# Stepwise changes to a minibinder against a KTSC domain-containing protein

Target, a KTSC domain-containing protein: MRRKPVQSHAIASIGFDAATNQLEIEYIGGDVYVYFAVPASVHQTLMESDSVGRFVNEHIKPHYAWQDGE

Starting minibinder: MSEEELAEKIEEIVKKVENGEATEEELTEIIEDITKVFNTESKAVKKILANLLIAIVLLEKNYGELSKSEEQKKKVRKYFDDYMEAYREAKNQ

Here is the predicted structure of the unmutated complex.
């Protein structure tokens, strides 16, 4: 999965696999998390948001299953 | 939701998919049900549930083409049966 760098105090990059609806978030510090069953429209809204960090905390983490990316 | 309730829902939806009777709304409901229990499960159970989520998403994306092929329906049935068996075993440990 290819990730795009973003401007955020906490998040380094964000990737999305449109075939499987998997959202991948790399944090500053190198940790990677995968979120499952994330609709493409939600990913689009995230990338268009004023603050990707706040969007993740408010709209991703509380609503989607996740695992660390190893 | 209990493991038995989730297993029954998944089995029912797989049957509906095989018969061309599943709705996108029903597939979304199962995704939400799995998501509600996901983050409280062990790492081993989470891996199984993650594969089920991926499979349901793929089923949802390919539903129209899937309903036209008995060969593909058999593959989907086997896939879900295998992961549901693994899920039940992991929950009984």
């Amino acid at each position: 999965m290819r990730r795009k760098p973003v401007q955020s105090h906490a998040i380094a990059s964000i990737g999305f696999d449109a075939a499987t609806n998997q959202l991948e978030i790399e944090y500053i510090g190198g940790d990677v998390y995968v979120y499952f069953a994330v609709p493409a429209s939600v990913h689009q809204t995230l990338m268009e948001s004023d603050s990707v960090g706040r969007f993740v905390n408010e709209h991703i983490k509380p609503h989607y299953a996740w695992q660390d990316g190893e | 939701m209990s493991e038995e309730e989730l297993a029954e829902k998944i089995e029912e939806i797989v049957k509906k998919v095989e018969n061309g009777e599943a709705t996108e709304e029903e597939l979304t409901e199962i995704i939400e049900d799995i998501t509600k229990v996901f983050n409280t499960e062990s790492k081993a159970v989470k891996k199984i549930l993650a594969n089920l989520l991926i499979a349901i998403v793929l089923l949802e994306k390919n539903y129209g083409e899937l309903s036209k092929s008995e060969e593909q329906k058999k593959k989907v049935r086997k896939y879900f049966d295998d992961y549901m068996e693994a899920y039940r075993e992991a929950k009984n440990q």

All structures and changes in binding described here were predicted by computation, and none was measured.

## Step 1: Glu12Asn

With Glu12Asn, the complex was predicted to hold about as well as before. Position 12 lay in the binder's first helix, where neither glutamate nor asparagine kept up any contact with the target, so the lost charge probably mattered little. The starting design remained the running best.

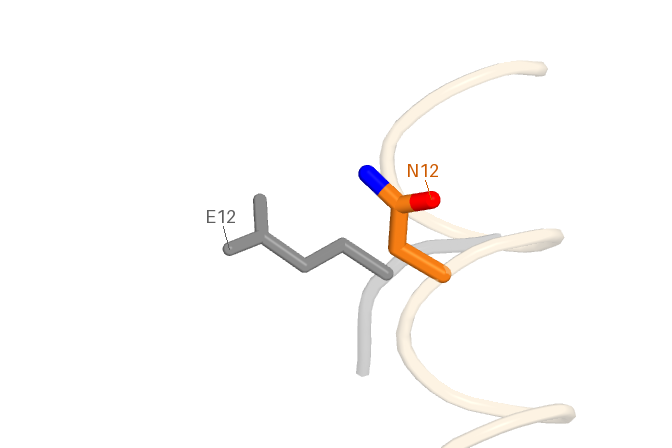
Binder position 12 in Glu12Asn, with the old side chain gray and the new one orange; target residues, blue in these close-ups, are too distant to appear. In every panel, a dashed line is a polar contact in that particular model; some don't hold up in repeat predictions, and the text doesn't count them.

## Step 2: Ile31Pro, Asn39Tyr and Ile54Arg

Once Ile31Pro, Asn39Tyr and Ile54Arg were introduced, the binder was predicted to hold the target far more loosely, and it could not be placed reliably. In helix 2, Ile31 had grazed target Ala37, and Asn39 had brushed target Tyr64, Ala65 and Trp66. Ile54, in helix 3, had rested against target Thr20, Gln22 and Phe36. A proline within a helix and a charge at a packed site were both plausible liabilities, but this step could not separate them. The variant was dropped.

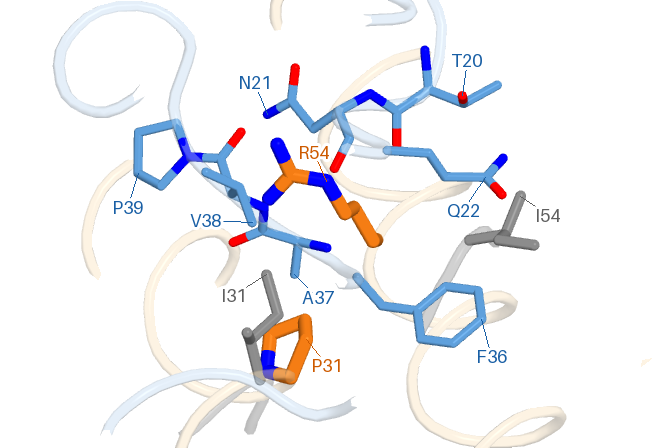
Ile54Arg and Ile31Pro, laid onto the earlier design's pose, near target Thr20, Gln22, Phe36 and Ala37.

## Step 3: Ala50Glu

By the model's reckoning, Ala50Glu made a much weaker binder than the running best, with no dependable binding geometry. The methyl group of Ala50, in helix 3, had sat against target Phe36. Glutamate probably needed more room than was available and brought a charge up to a nonpolar ring. Alanine stayed.

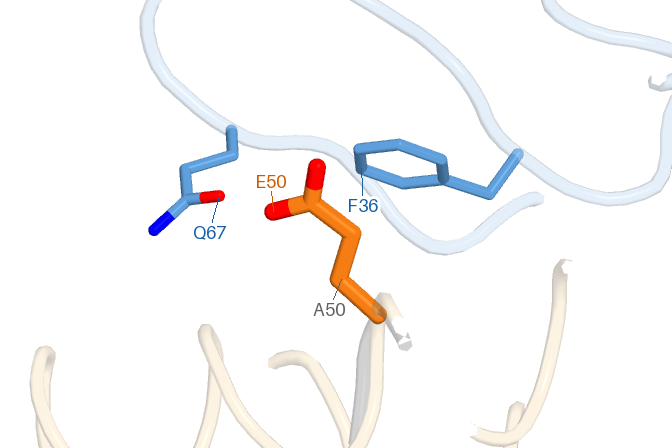
Ala50Glu with target Phe36 and Gln67.

## Step 4: Lys47Arg

Lys47Arg appeared to impair predicted binding and was not kept. Both side chains, projecting from helix 3, only skimmed target Gln67, and both were positively charged. The contacts offered no explanation for the decline.

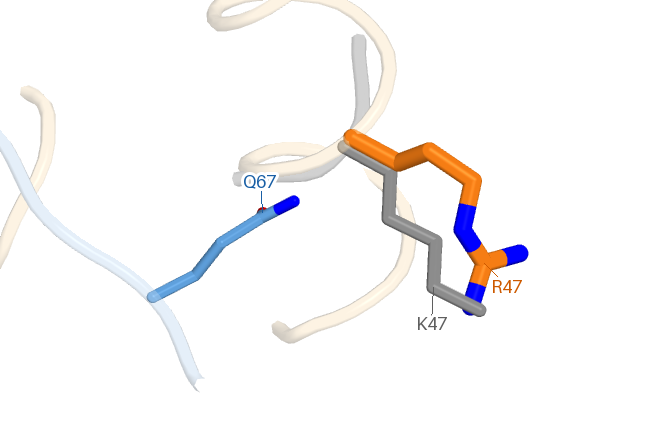
Lys47Arg beside target Gln67.

## Step 5: Phe38Leu

Owing to Phe38Leu, the modelled complex weakened sharply and lost any well-defined arrangement. From helix 2, the binder's Phe38 had lain against target Phe36, Ala65, Trp66 and Gln67. Leucine preserved the hydrophobic character but lacked the broad, flat ring, which suggested that this patch needed a particular shape as well as a nonpolar partner. Phenylalanine was retained.

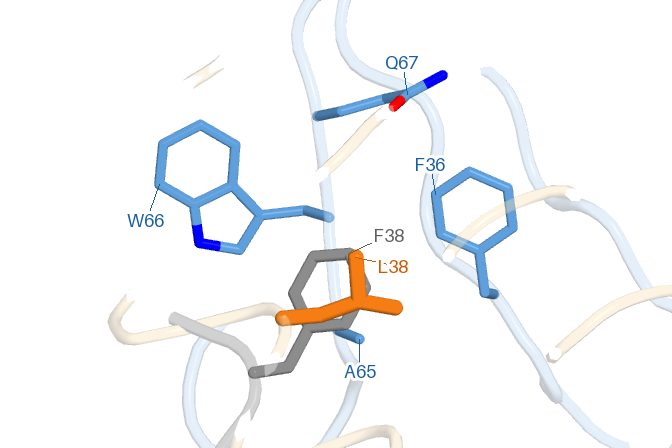
Phe38Leu among target Phe36, Ala65, Trp66 and Gln67.

## Step 6: Ile54Arg

Carrying Ile54Arg alone, the binder was expected to bind much more loosely. Isoleucine had packed against target Thr20, Gln22 and Phe36, whereas arginine kept only Thr20. The long, charged side chain seemed a poor substitute for a compact hydrocarbon beside the target's ring. This replacement could have sufficed to explain step 2, though that did not clear the other two. It was discarded.

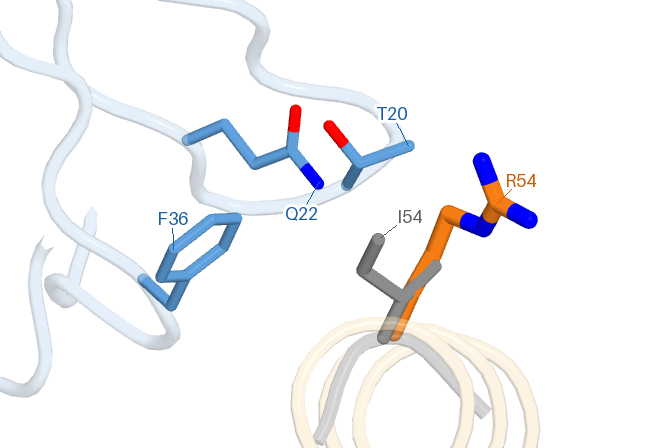
Ile54Arg with target Thr20, Gln22 and Phe36.

## Step 7: Lys43Thr

The model judged Lys43Thr a far weaker binder than the running best and found no convincing placement for it. Lys43, early in helix 3, had made only glancing contact with target Gln67, too little to account for such a loss. Its charge or reach may have mattered, or the branched threonine may have disturbed the helix. Lysine remained.

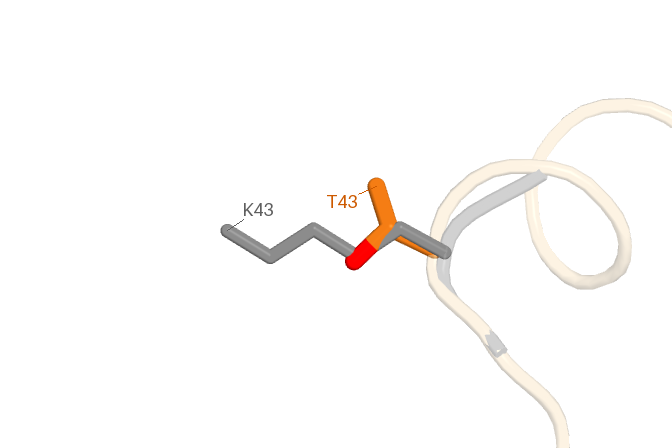
Lys43Thr, with no target residue near enough to be drawn.

## Step 8: Asn39Gly

Asn39Gly appeared to damage predicted binding severely, leaving the binder's position uncertain. Asn39 had only lightly touched target Tyr64, Ala65 and Trp66. Glycine removed the side chain altogether and may have loosened helix 2 right next to the binder's Phe38. The replacement was set aside.

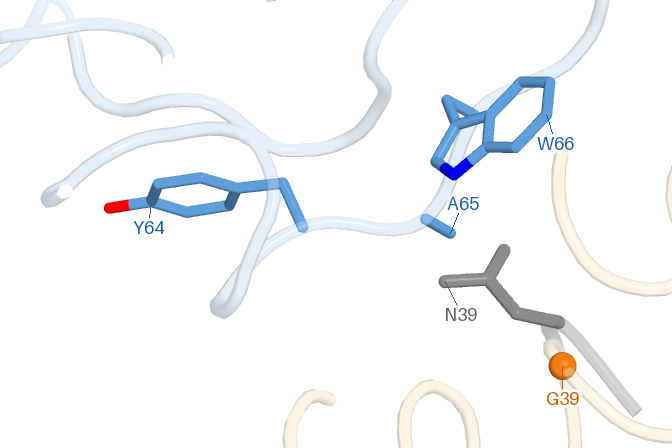
Asn39Gly, laid onto the earlier design's pose, beside target Tyr64, Ala65 and Trp66.

## Step 9: Lys47Gln, Leu53Met and Ile54Trp

With Lys47Gln, Leu53Met and Ile54Trp together, the predicted complex became much weaker, and no trustworthy structure emerged. All three lay in helix 3, where Lys47 had brushed target Gln67, Leu53 had leaned on target Phe36, and Ile54 had met that ring along with Thr20 and Gln22. Tryptophan may have crowded the site, but its effect could not be isolated. None was carried forward.

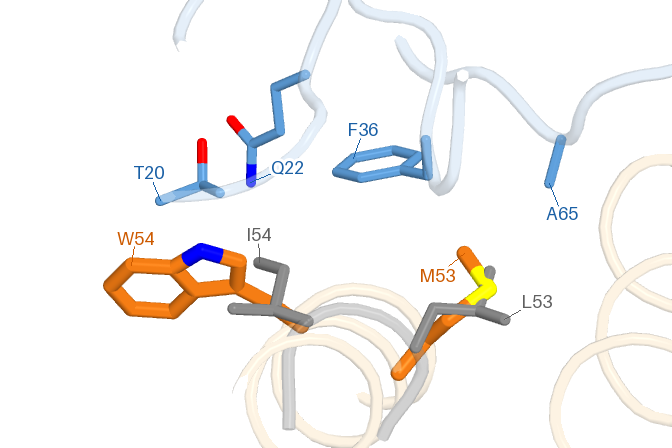
Ile54Trp and Leu53Met near target Thr20, Gln22, Phe36 and Ala65.

## Step 10: Thr35Ile, Phe38Tyr and Lys46Met

After Thr35Ile, Phe38Tyr and Lys46Met were made, the binder was predicted to bind far more loosely and had no reliable orientation on the target. Thr35, in helix 2, had packed against target Tyr64, and Lys46, in helix 3, against target Gln67, while Phe38 had covered the patch around target Phe36 and Trp66. Tyrosine kept the ring but added a hydroxyl that might have lacked space or a partner. The other two replacements removed polar groups and could equally have been responsible. All were dropped.

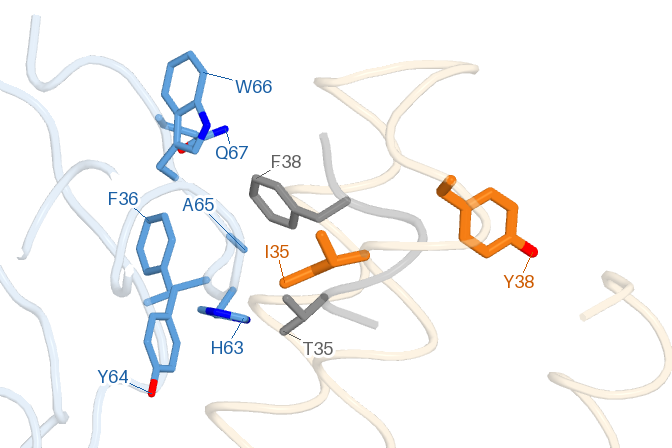
Phe38Tyr and Thr35Ile, laid onto the earlier design's pose, with target Phe36, Tyr64, Ala65, Trp66 and Gln67.

## Step 11: Asn39Tyr

In the model's estimate, the Asn39Tyr variant was about as good a binder as the running best. Tyrosine traded asparagine's light contacts for a hydrogen bond to the backbone of target Tyr64, while the binder's Phe38 lost its packing against target Phe36. Gain and loss may have cancelled. Position 39 thus accepted a large side chain despite faring badly with none, making tyrosine an unlikely culprit in step 2. The running best was unchanged.

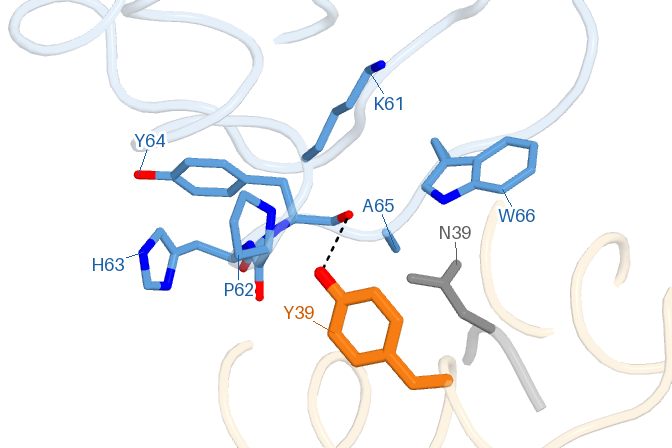
Asn39Tyr near target His63, Tyr64, Ala65 and Trp66.

## Step 12: Leu53Ile, Ile54Val and Val57Thr

Leu53Ile, Ile54Val and Val57Thr together appeared to reduce predicted binding. Position 53 went from packing against target Phe36 to grazing it along with Ala37 and Ala65. The shorter Val54 kept target Phe36 but lost Thr20 and Gln22, and Thr57 kept target Thr20 and Asn21 but lost Ala37. The binder's Phe38 also came away from target Phe36. These conservative changes in helix 3 seemed collectively to thin the packing, and they were not adopted.

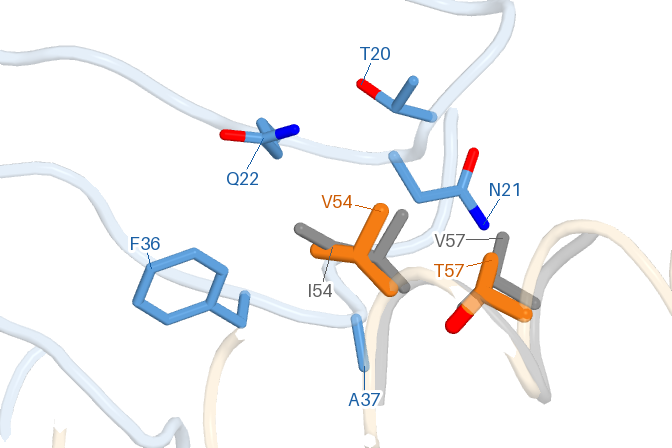
Val57Thr and Ile54Val with target Thr20, Asn21, Gln22, Phe36 and Ala37.

## Step 13: Lys47Glu

As a result of Lys47Glu, the computed complex weakened. Glutamate skimmed target Gln67 just as lysine had. Charge reversal was a tempting explanation, but arginine had kept the positive charge and also done worse, so charge alone could not account for both. Lysine stayed.

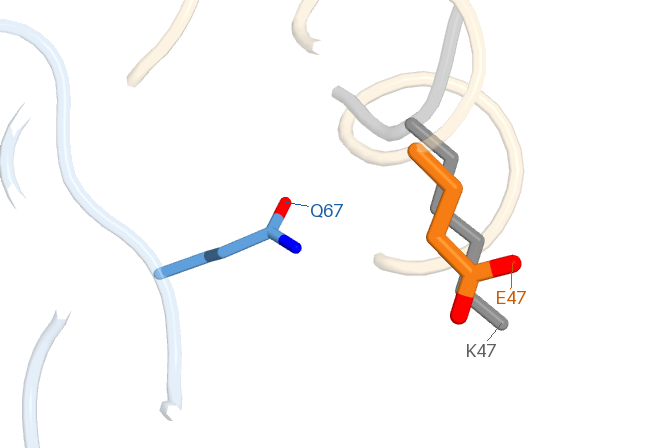
Lys47Glu beside target Gln67.

## Step 14: Phe38Val

With Phe38Val in place, the binder was predicted to grip the target much more loosely, and its location became uncertain. Valine was presumably too short to span target Phe36, Ala65, Trp66 and Gln67 as the ring had. Taken with leucine, this suggested that a smaller aliphatic group could not fill the site. The variant was discarded.

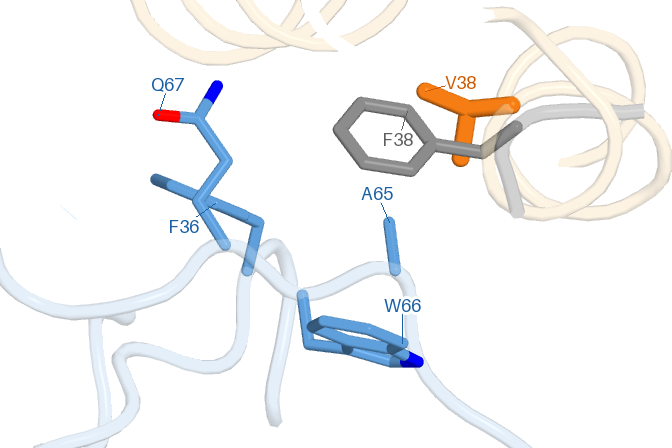
Phe38Val among target Phe36, Ala65, Trp66 and Gln67.

## Step 15: Ile10Leu, Glu12Asn and Tyr79Asp

By the model's reckoning, the variant with Ile10Leu, Glu12Asn and Tyr79Asp was a stronger binder than the running best. Positions 10 and 12, in helix 1, and 79, in helix 5, had no lasting target contact before or after. Elsewhere, however, the binder's Asn39 gained a hydrogen bond to the backbone of target Trp66, perhaps through a small adjustment of the helices. Glu12Asn had been neutral alone, but no single replacement could be credited. All three entered the new running best.

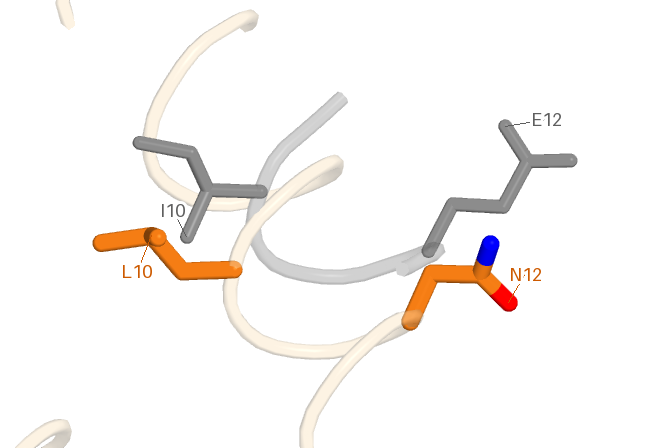
Ile10Leu and Glu12Asn, with no target residue close enough to be drawn.

## Step 16: Ile31Gln, Phe38His and Lys43Leu

Ile31Gln, Phe38His and Lys43Leu together appeared to impair predicted binding greatly, and no credible complex was found. In the new running best, Ile31 had grazed target Ala37, Phe38 had packed against target Phe36, Ala65 and Trp66, and Lys43 had held no steady contact. Histidine's smaller, more polar ring was a reasonable suspect, but position 43 had also proved sensitive by itself. The set was dropped.

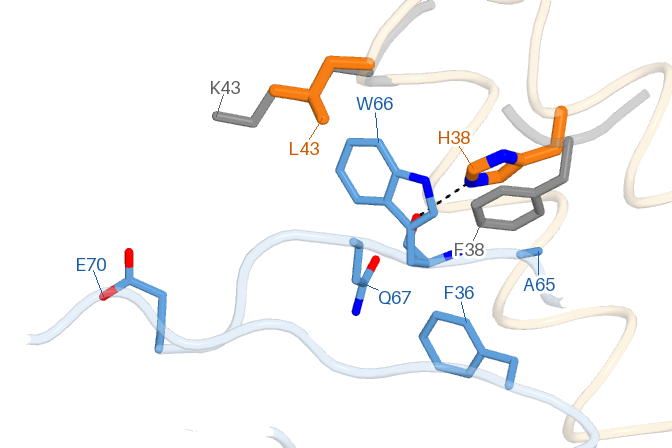
Phe38His and Lys43Leu near target Phe36, Ala65, Trp66 and Gln67.

## Step 17: Lys47Ile

Owing to Lys47Ile, the predicted complex weakened, although the marginal contact with target Gln67 persisted. Positive, negative and nonpolar substitutes had now each fallen short of lysine, for reasons the contacts did not reveal. Lysine was kept.

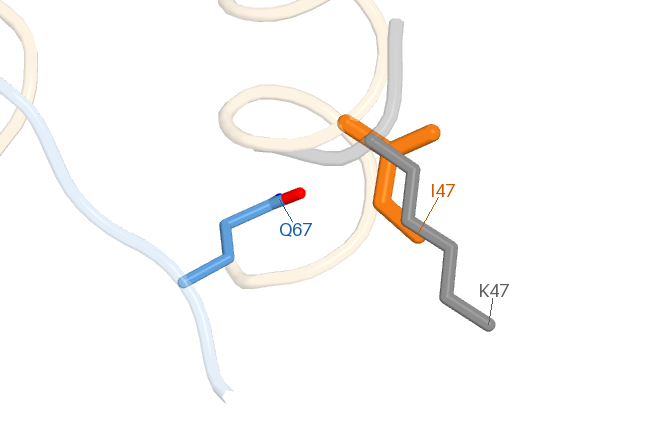
Lys47Ile beside target Gln67.

## Step 18: Glu41Leu

Once Glu41Leu was introduced, the binder was predicted to hold the target far more tightly. Neither side chain, in the loop between helices 2 and 3, had steady contact with the target, yet the interface shifted. The binder's Lys43 formed a salt bridge with target Asp68, and its Lys46 hydrogen-bonded to the backbone of target Trp66. Further along helix 3, Leu58 took over packing against target Thr20 from Ile54 and Val57, and Val57 also left target Asn21.

Leucine may have resettled the loop and the helix after it, or removing the acid may have freed the nearby lysines to engage the target. The replacement was kept.

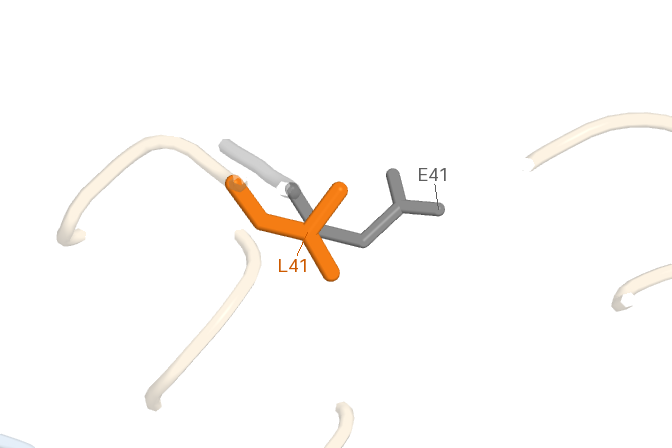
Glu41Leu, with no target residue within drawing distance.

## The final design and the target's preferences

The best design overall carried Ile10Leu, Glu12Asn, Glu41Leu and Tyr79Asp. It was predicted to bind far better than the starting design, with a confidently modelled interface.

Final minibinder: MSEEELAEKLENIVKKVENGEATEEELTEIIEDITKVFNTLSKAVKKILANLLIAIVLLEKNYGELSKSEEQKKKVRKDFDDYMEAYREAKNQ

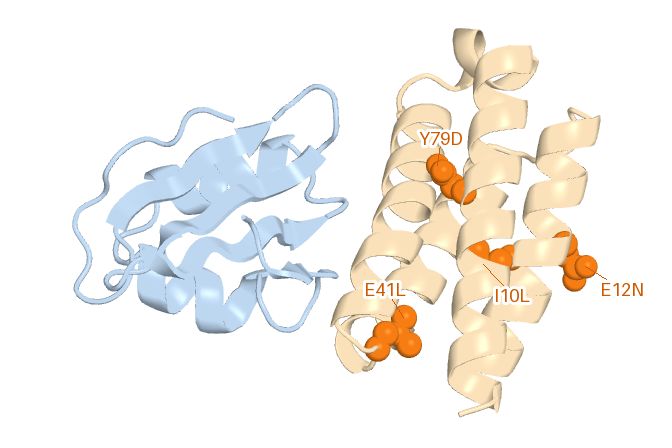
The final complex, with the target pale blue, the binder pale orange and the side chains that differ from the start as orange spheres.

The predictions favored a closely fitted nonpolar cluster around target Phe36, on an exposed strand. The binder supplied phenylalanine at 38, which also covered target Ala65 and Trp66, a small alanine at 50, and medium-sized hydrocarbons at Leu53 and Ile54, the latter also reaching target Gln22. Thr35, Val57 and Leu58 extended the packing to target Tyr64, Ala37 and Thr20, respectively.

Around this cluster, the models favored polar side chains. The binder's Asn39 hydrogen-bonded to the backbone of target Tyr64 and Trp66, Lys46 to the backbone of Trp66, and Lys61 to Asn21 and the backbone of Ala18, while Lys43 paired with target Asp68.

The predictions argued against smaller aliphatic residues at binder position 38, glutamate at 50, arginine at 54, glycine at 39, threonine at 43 and each substitute tried for Lys47. Both gains came from positions without steady target contact, most clearly leucine at 41. The favored course was therefore to preserve the contacting side chains and vary the residues that might position them.